A nanobody against a UPF0033 domain protein from Thermosynechococcus

An arginine marked this site on the UPF0033 domain-containing protein from Thermosynechococcus. Its positive charge sat on a helical stretch that also carried acidic side chains, beside strands bearing hydrophobic ones. All structures here were computer models, and every binding outcome was a prediction drawn from them, not a measurement.

Target sequence: METLDLRGTPCPLNFVRTKLRLQQLPPQQPLEVWLDAGEPIEQVPDSLRMAGYEVLRIEPRQDYFALQVQRPA

Starting nanobody: QVQLVESGGGSVQAGGSLRLSCAASGKISRQLIVGWFRQAPGKEREGVAALRVSSGSTYYADSVKGRFTVSLDNAKNTVYLQMNSLKPEDTALYYCAAGYMTINPNINPEEYTYWGQGTQVTVSA

Predicted starting complex, target first:
């Protein structure tokens, strides 16, 4: 699974970078994105859902969150 | 970290109603699903109801559908379970739980990370 580290990247740039990477992947191929707590984890998953992407999982880590997201079929 | 504390349990006769409360230690993240589970003595813990914070969507076990309602008060950081038309088989220790979302949210306890200590509900004939 490909990983995109966006810790330290503010909204909305973290969302834009996630979308750009997802557009380069096949449908239903997951991307793991690392996001800071706070505004990133509270807003990026919602923005991706509104854009039509599938949020598969959100996993809390010690000091960040791992988001799994993919393009739909 | 989310700390959850249940309240509102008690004893009631069949046909009665109870409202359970689940107070969270802080703002309930929009990325959470909050669920109610129950466990009767000698039985496995089973899911009762769940609510997706981001959408307000709800999910109910067939055994409680139409009788129980889950809701969220964001201002009070509290999730409620309204239980109507209670039956003796609803007798159990009721737990509030929370977990981060997956694409397949259901009332499967394996998907929930944070758990309260439970509140007893007893329904007598």
């Amino acid at each position: 699974m490909e990983t995109l580290d966006l810790r330290g990247t503010p909204c909305p740039l973290n969302f834009v970078r996630t979308k750009l990477r997802l557009q380069q992947l096949p449908p239903q191929q997951p991307l793991e994105v690392w996001l800071d707590a706070g505004e990133p984890i509270e807003q990026v998953p919602d923005s991706l859902r509104m854009a039509g992407y599938e949020v598969l999982r959100i996993e809390p880590r010690q000091d960040y969150f791992a988001l799994q997201v993919q393009r739909p079929a | 970290q989310v700390q959850l504390v249940e309240s509102g349990g008690g004893s009631v006769q069949a046909g009665g109603s109870l409202r359970l409360s689940c107070a969270a230690s802080g703002k309930i993240s929009r990325q959470l699903i909050v669920g109610w589970f129950r466990q009767a003595p000698g039985k496995e813990r089973e899911g009762v109801a769940a609510l997706r914070v981001s959408s307000g969507s709800t999910y109910y076990a067939d055994s409680v559908k139409g009788r129980f309602t889950v809701s969220l008060d964001n201002a009070k950081n509290t999730v409620y379970l309204q239980m109507n038309s209670l039956k003796p088989e609803d007798t159990a220790l009721y737990y509030c739980a929370a977990g981060y979302m997956t694409i397949n949210p259901n009332i499967n306890p394996e998907e929930y990370t944070y758990w309260g200590q439970g509140t007893q509900v007893t329904v007598s004939a």

Numbering ran sequentially along each chain, without an antibody scheme. The target's arginine was Arg49, and its helical neighbors included Glu42, Pro45 and Asp46. The binder met this helix with CDR1, while CDR3 lay along the strands around the target's Leu56, Ile58 and Phe65. Each round made swaps in the template, meaning the best binder so far, and was judged against it.

The first round paired Y100F with M101D in CDR3. The binder's Tyr100 had rested on the target's Ile58, Pro60 and Phe65, and Met101 had made a backbone-to-backbone hydrogen bond with Ile58. Once these swaps were introduced, the predicted interaction strengthened greatly, and the variant became the template. Phe100 kept the same partners, while Asp101 kept the backbone bond, packed against Ile58 and formed a salt bridge with the target's Arg49. Nearby, the binder's Ser54 settled against Arg49 and its Arg52 bonded to the backbone of the target's Val55. The charge pairing was a plausible cause, though this round could not separate the swaps.

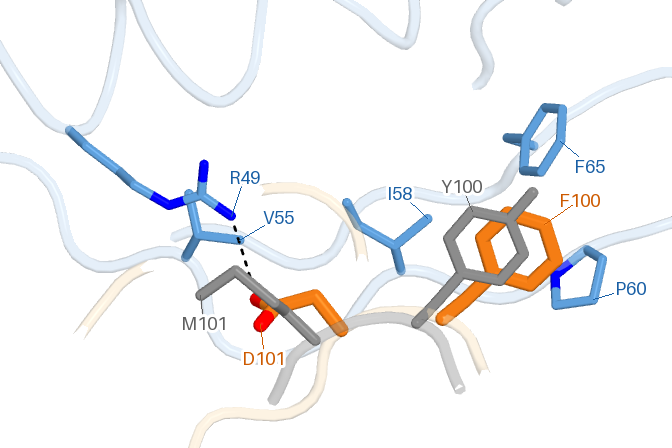
Y100F and M101D, with old side chains in gray, new ones in orange and the target's Arg49, Val55, Ile58, Pro60 and Phe65 in blue. In every panel, a dashed line is a polar contact in that particular model; the discussion ignores those that don't recur across predictions.

Next came S54W in CDR2, where the small serine had lain against the target's Arg49. Predicted binding after S54W was better than the template's, and the swap was carried forward. Trp54 also lay against Arg49, and a broad aromatic face probably suited that flat, positive side chain. The binder's Arg30 and Arg52 no longer crowded Arg49 with like charge, which may also have helped, although Arg52 lost its bond to Val55.

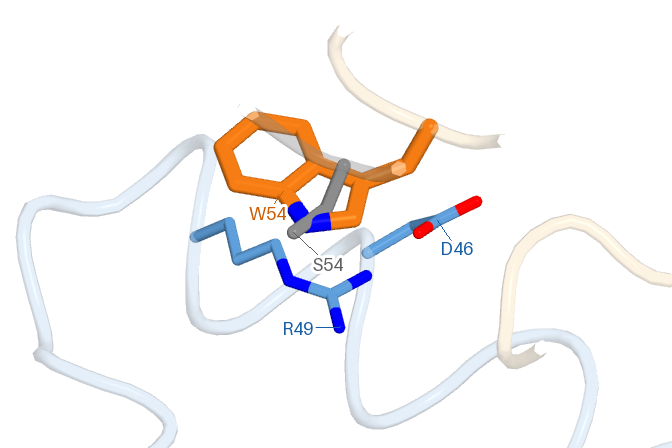
S54W beside the target's Asp46 and Arg49.

The third round combined W54S and I103T. Trp54 had covered the target's Arg49, while Ile103 in CDR3 had packed against the target's Leu56 and bonded to it backbone to backbone. Under these swaps, computed binding was far worse, and the template stood. The model found no reliable placement for the binder. Undoing the tryptophan probably contributed, and the smaller, more polar threonine may have added to the loss.

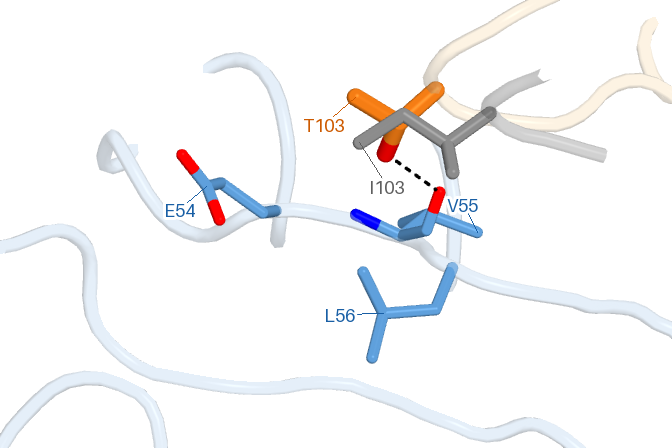
I103T near the target's Glu54, Val55 and Leu56.

F100Y returned a hydroxyl to the binder ring that sat on the target's Ile58, Pro60 and Phe65. This variant was predicted to bind more tightly than the template, and replaced it. Tyr100 touched the same residues and showed no new hydrogen bond, so the contacts did not explain the gain.

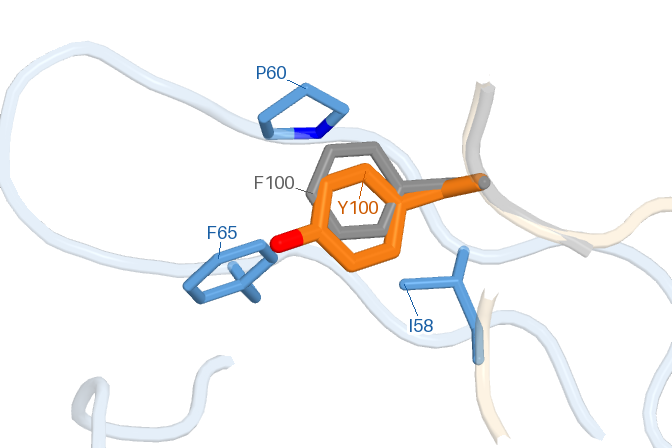
F100Y against the target's Ile58, Pro60 and Phe65.

Q31N and T102Y followed. Gln31 in CDR1 had hydrogen-bonded to the target's Asp46, Arg49 and Glu42 backbone while touching Pro45 and Ile58, and Thr102 in CDR3 had leaned on the target's Arg57. Modelled in complex, the variant seemed a much weaker binder and was dropped. Asn31 kept the packing and the Arg49 bond, but lost Asp46 and bonded to the backbone of Ile41 instead of Glu42. The binder's Ser29 also lost its bond to Glu42, and contacts gained elsewhere did not compensate. Tyr102 still met Arg57, so the shorter amide was the likelier culprit, though neither swap was tested alone.

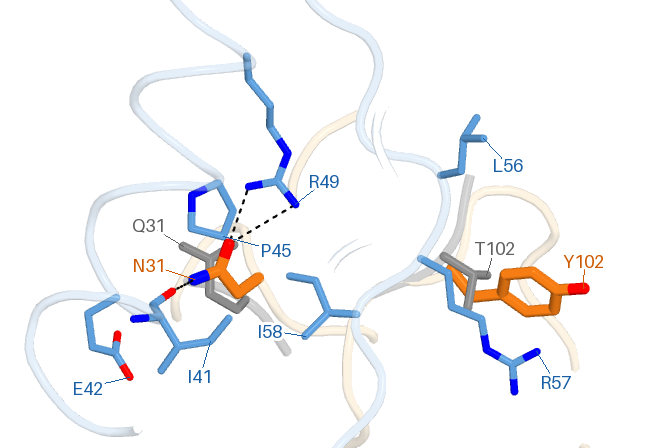
Q31N and T102Y among the target's Ile41, Glu42, Pro45, Arg49, Arg57 and Ile58.

The sixth round made T102I and P105L in CDR3. Thr102 had touched the target's Arg57, whereas Pro105 had no lasting contact with the target. With both in place, the predicted interaction strengthened, and this variant became the template. Ile102 lay against Arg57, and Leu105 made no persistent contact. Isoleucine may have suited the hydrocarbon stem of the arginine, or losing the proline may have eased the loop, but the two effects could not be told apart.

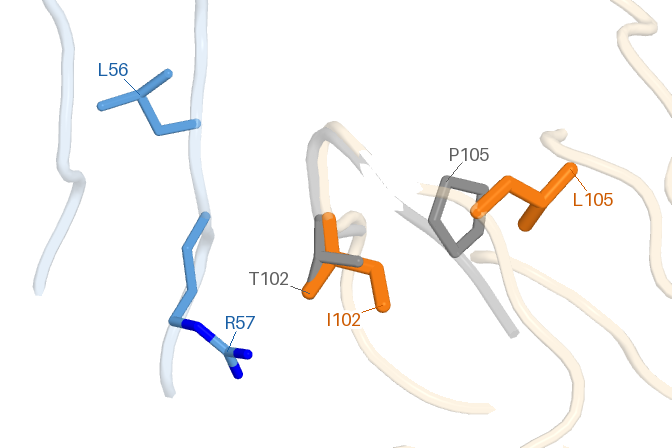
T102I and P105L, shown with the target's Leu56 and Arg57.

Q31K and D101N then changed the binder's glutamine that bonded to the helix and its aspartate that paired with the target's Arg49. Predicted binding after these swaps was far worse than the template's, and neither was kept. No dependable pose emerged. Together they added a positive charge and removed a negative one near Arg49, which plausibly disfavored the complex.

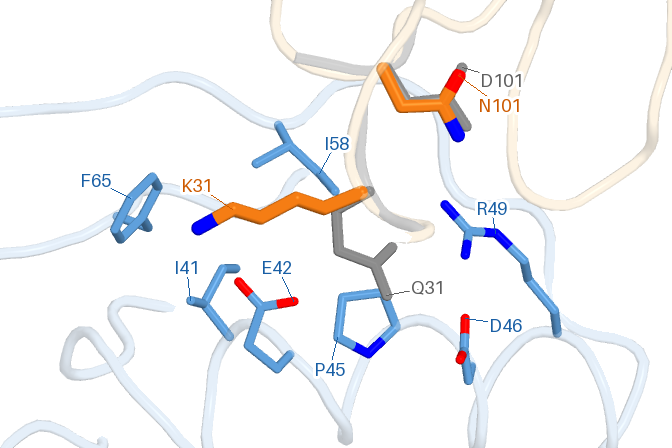
Q31K and D101N laid onto the earlier pose, near the target's Glu42, Asp46, Arg49 and Ile58.

Y100F was then tried alone, removing the hydroxyl from the ring on the target's Ile58, Pro60 and Phe65. Under Y100F, computed binding was about the same, so the template kept its tyrosine. Phe100 covered the same patch. Read alongside the fourth round, this suggested that any advantage of the hydroxyl was uncertain or depended on the surrounding sequence.

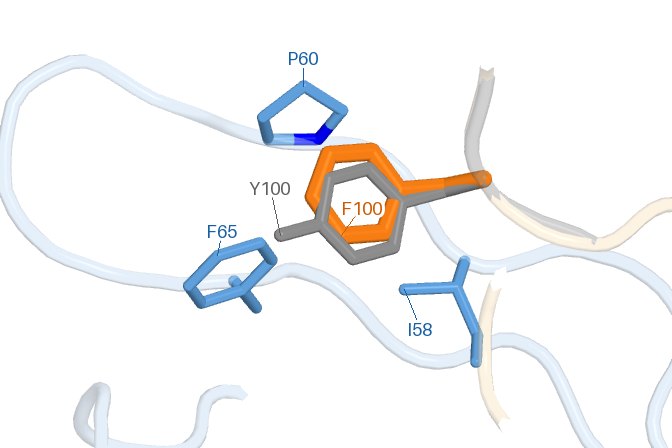
Y100F over the target's Ile58, Pro60 and Phe65.

Q31D replaced the binder's glutamine that had bonded to the target's Glu42, Asp46 and Arg49. The variant was expected to bind far less tightly than the template and was set aside. Asp31 retained only a contact with Ile58, and the binder's Ser29 again lost Glu42. Aspartate is shorter than glutamine and cannot donate side-chain hydrogen bonds, and its charge was probably unwelcome near Glu42 and Asp46.

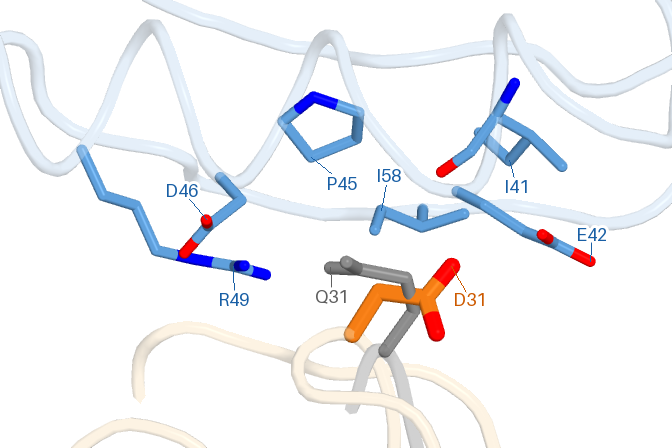
Q31D amid the target's Ile41, Glu42, Pro45, Asp46, Arg49 and Ile58.

R30Y altered the CDR1 arginine that had formed a salt bridge with the target's Asp46. In the modelled complex, this variant appeared to be a much weaker binder, and the template stayed. Tyr30 found no stable partner and the binder shifted position, suggesting that the salt bridge had helped hold it in place.

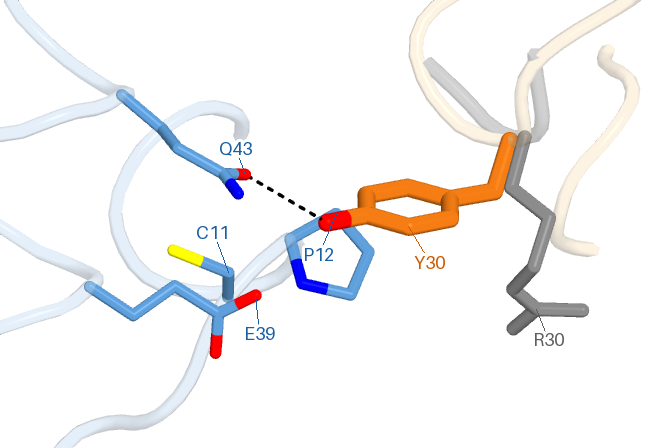
R30Y with the old binder laid onto the new pose, shown with the target's Cys11, Pro12, Glu39 and Gln43.

Y100K and I103R came together in CDR3. Tyr100 had covered the hydrophobic patch around the target's Phe65, and Ile103 had lain along the target's Leu56. Once both were introduced, the predicted interaction weakened sharply, and they were discarded. The binder could not be placed with confidence. Either charged side chain could have been a poor match for its nonpolar partners.

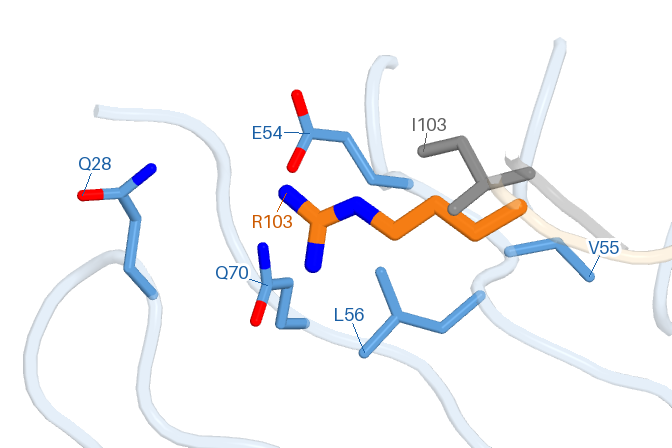
I103R laid onto the earlier pose, near the target's Glu54, Val55 and Leu56.

The twelfth round joined R30Y to Y100R, changing the binder's contacts with the target's Asp46 and with the Phe65 patch. Computed binding afterward was far worse than the template's, which was retained. The model gave no trustworthy pose. R30Y had already been very costly alone, so this said little about arginine at position 100.

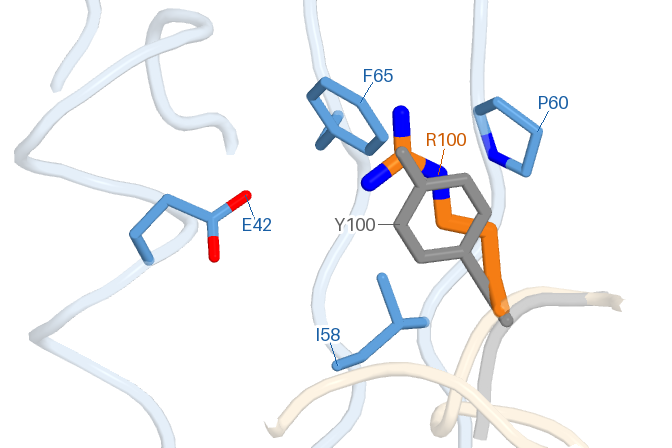
Y100R laid onto the earlier pose, beside the target's Glu42, Ile58, Pro60 and Phe65.

I102L moved the branch point of the binder side chain resting on the target's Arg57. Under I102L, predicted binding was essentially unaffected, and isoleucine stayed. Leu102 rested on Arg57 too, so this contact seemed undemanding about exact shape.

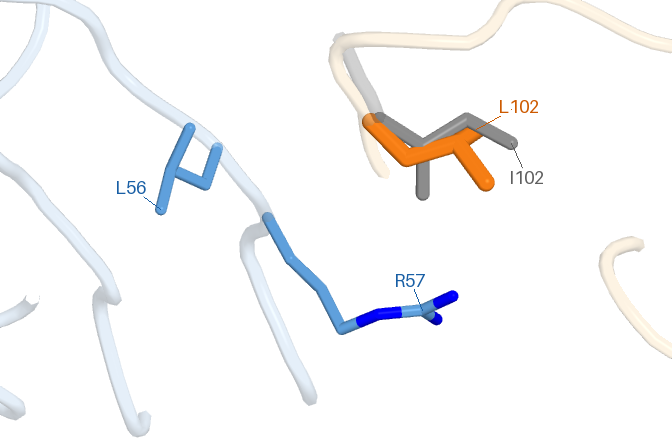
I102L next to the target's Leu56 and Arg57.

I103L made the same exchange where the binder met the target's Leu56 through both backbone and side chain. The variant was predicted to bind about as well as the template and was not adopted. Leu103 preserved both interactions, as might be expected from a residue of equal size and similar hydrophobicity.

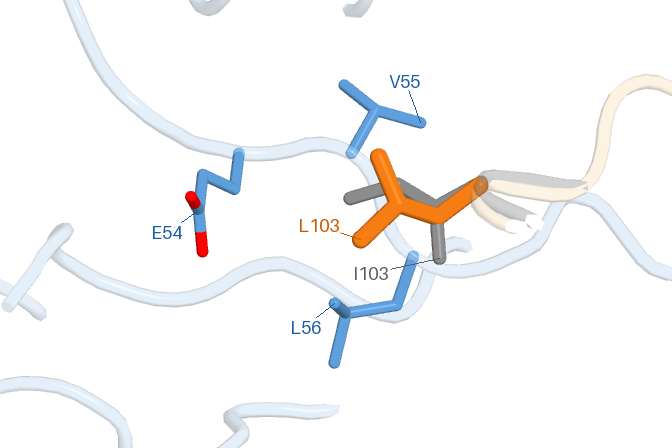
I103L alongside the target's Glu54, Val55 and Leu56.

Q31Y put a ring in place of the binder's amide that had bonded to the target's Glu42, Asp46 and Arg49. Modelled with the target, the variant seemed a far weaker binder, and glutamine was kept. No convincing arrangement of the complex was found. Tyrosine was probably too bulky here and unable to reproduce the amide's hydrogen bonds.

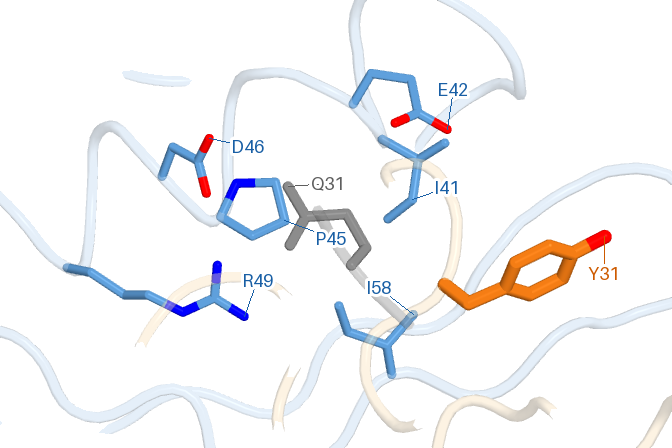
Q31Y laid onto the earlier pose, among the target's Glu42, Pro45, Asp46, Arg49 and Ile58.

D101M restored the starting residue where the binder had a salt bridge to the target's Arg49 and a backbone bond to Ile58. Once it was introduced, the predicted interaction weakened, and the template held. Met101 kept the backbone bond and touched the target's Val55, but the salt bridge was gone and the binder's Arg30 again sat close to Arg49. This single swap supported a real part for the aspartate in the first round's gain.

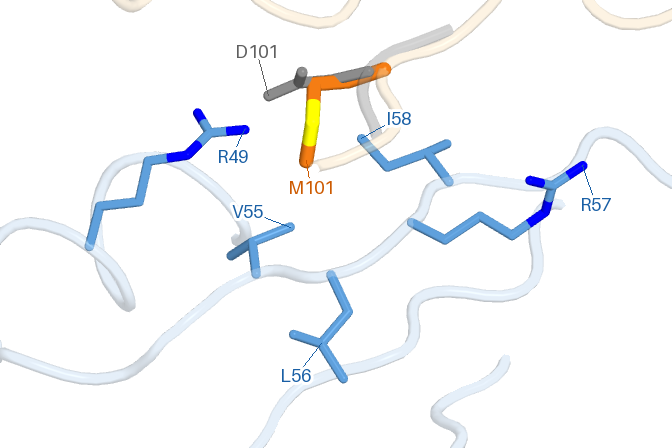
D101M near the target's Arg49, Val55 and Ile58.

Y100M exchanged the binder's ring on the target's Ile58, Pro60 and Phe65 for a flexible nonpolar chain. Predicted binding after Y100M was worse than the template's, so tyrosine remained. Met100 reached the same residues, but presumably covered them less well than a flat, rigid ring.

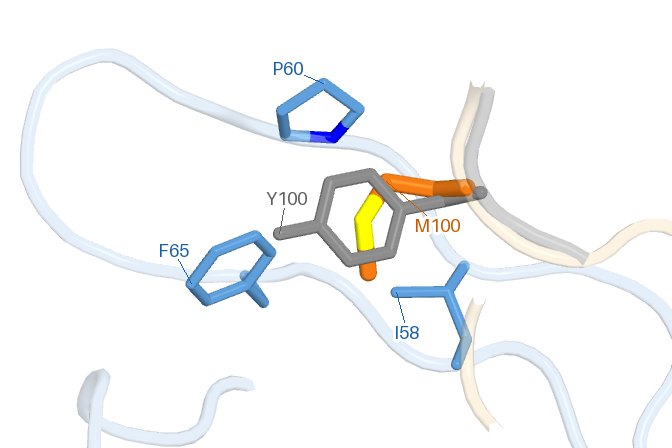
Y100M on the target's Ile58, Pro60 and Phe65.

S29K was paired with Y100S. Ser29 in CDR1 had hydrogen-bonded to the target's Glu42, and Tyr100 had covered the Phe65 patch. Under these swaps, computed binding was far worse, and neither was carried forward. The binder's position was left uncertain. Serine at 100 would have left the patch largely bare, although the lysine's share of the loss was unknown.

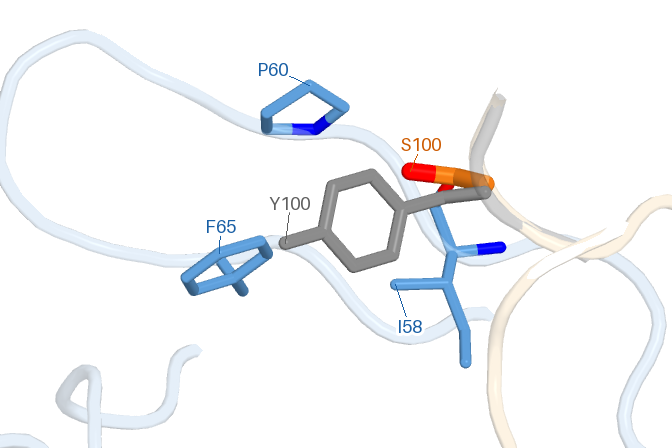
Y100S laid onto the earlier pose, by the target's Ile58, Pro60 and Phe65.

The best design overall was the template from the sixth round, carrying S54W, M101D, T102I and P105L, with Tyr100 restored. It was predicted to bind far better than the starting nanobody, and its interface was modelled with confidence.

Final nanobody: QVQLVESGGGSVQAGGSLRLSCAASGKISRQLIVGWFRQAPGKEREGVAALRVWSGSTYYADSVKGRFTVSLDNAKNTVYLQMNSLKPEDTALYYCAAGYDIINLNINPEEYTYWGQGTQVTVSA

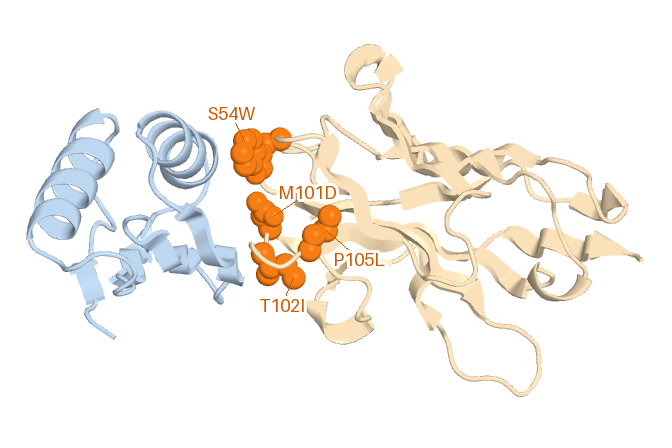
The whole final complex, with the target in pale blue, the binder in pale orange and side chains that differ from the start as orange spheres.

On the target's helix, the predictions favored precise polar partners. Arg49 was best met by an aspartate at binder position 101 and a tryptophan at 54. The binder's Arg30 paired with Asp46, its Ser29 bonded to Glu42, and its Gln31 linked Glu42, Asp46 and Arg49. Glutamine's reach and neutral amide appeared especially important, since every variant that replaced it fared far worse.

Along the strands, the predictions favored an aromatic ring at position 100, tyrosine or phenylalanine, over the target's Ile58, Pro60 and Phe65. Isoleucine or leucine served at 102 against Arg57 and at 103 against Leu56, with backbone bonds from 101 and 103 holding CDR3 along the strand. The binder's Glu111 also paired with Arg57, though it was never varied. The changes to avoid were replacing Gln31, giving up the charge at 30 or 101, shrinking Trp54 to serine and losing the ring at 100. Charged or small polar residues at 100 and 103 also looked unfavorable, though they were only tested alongside other swaps.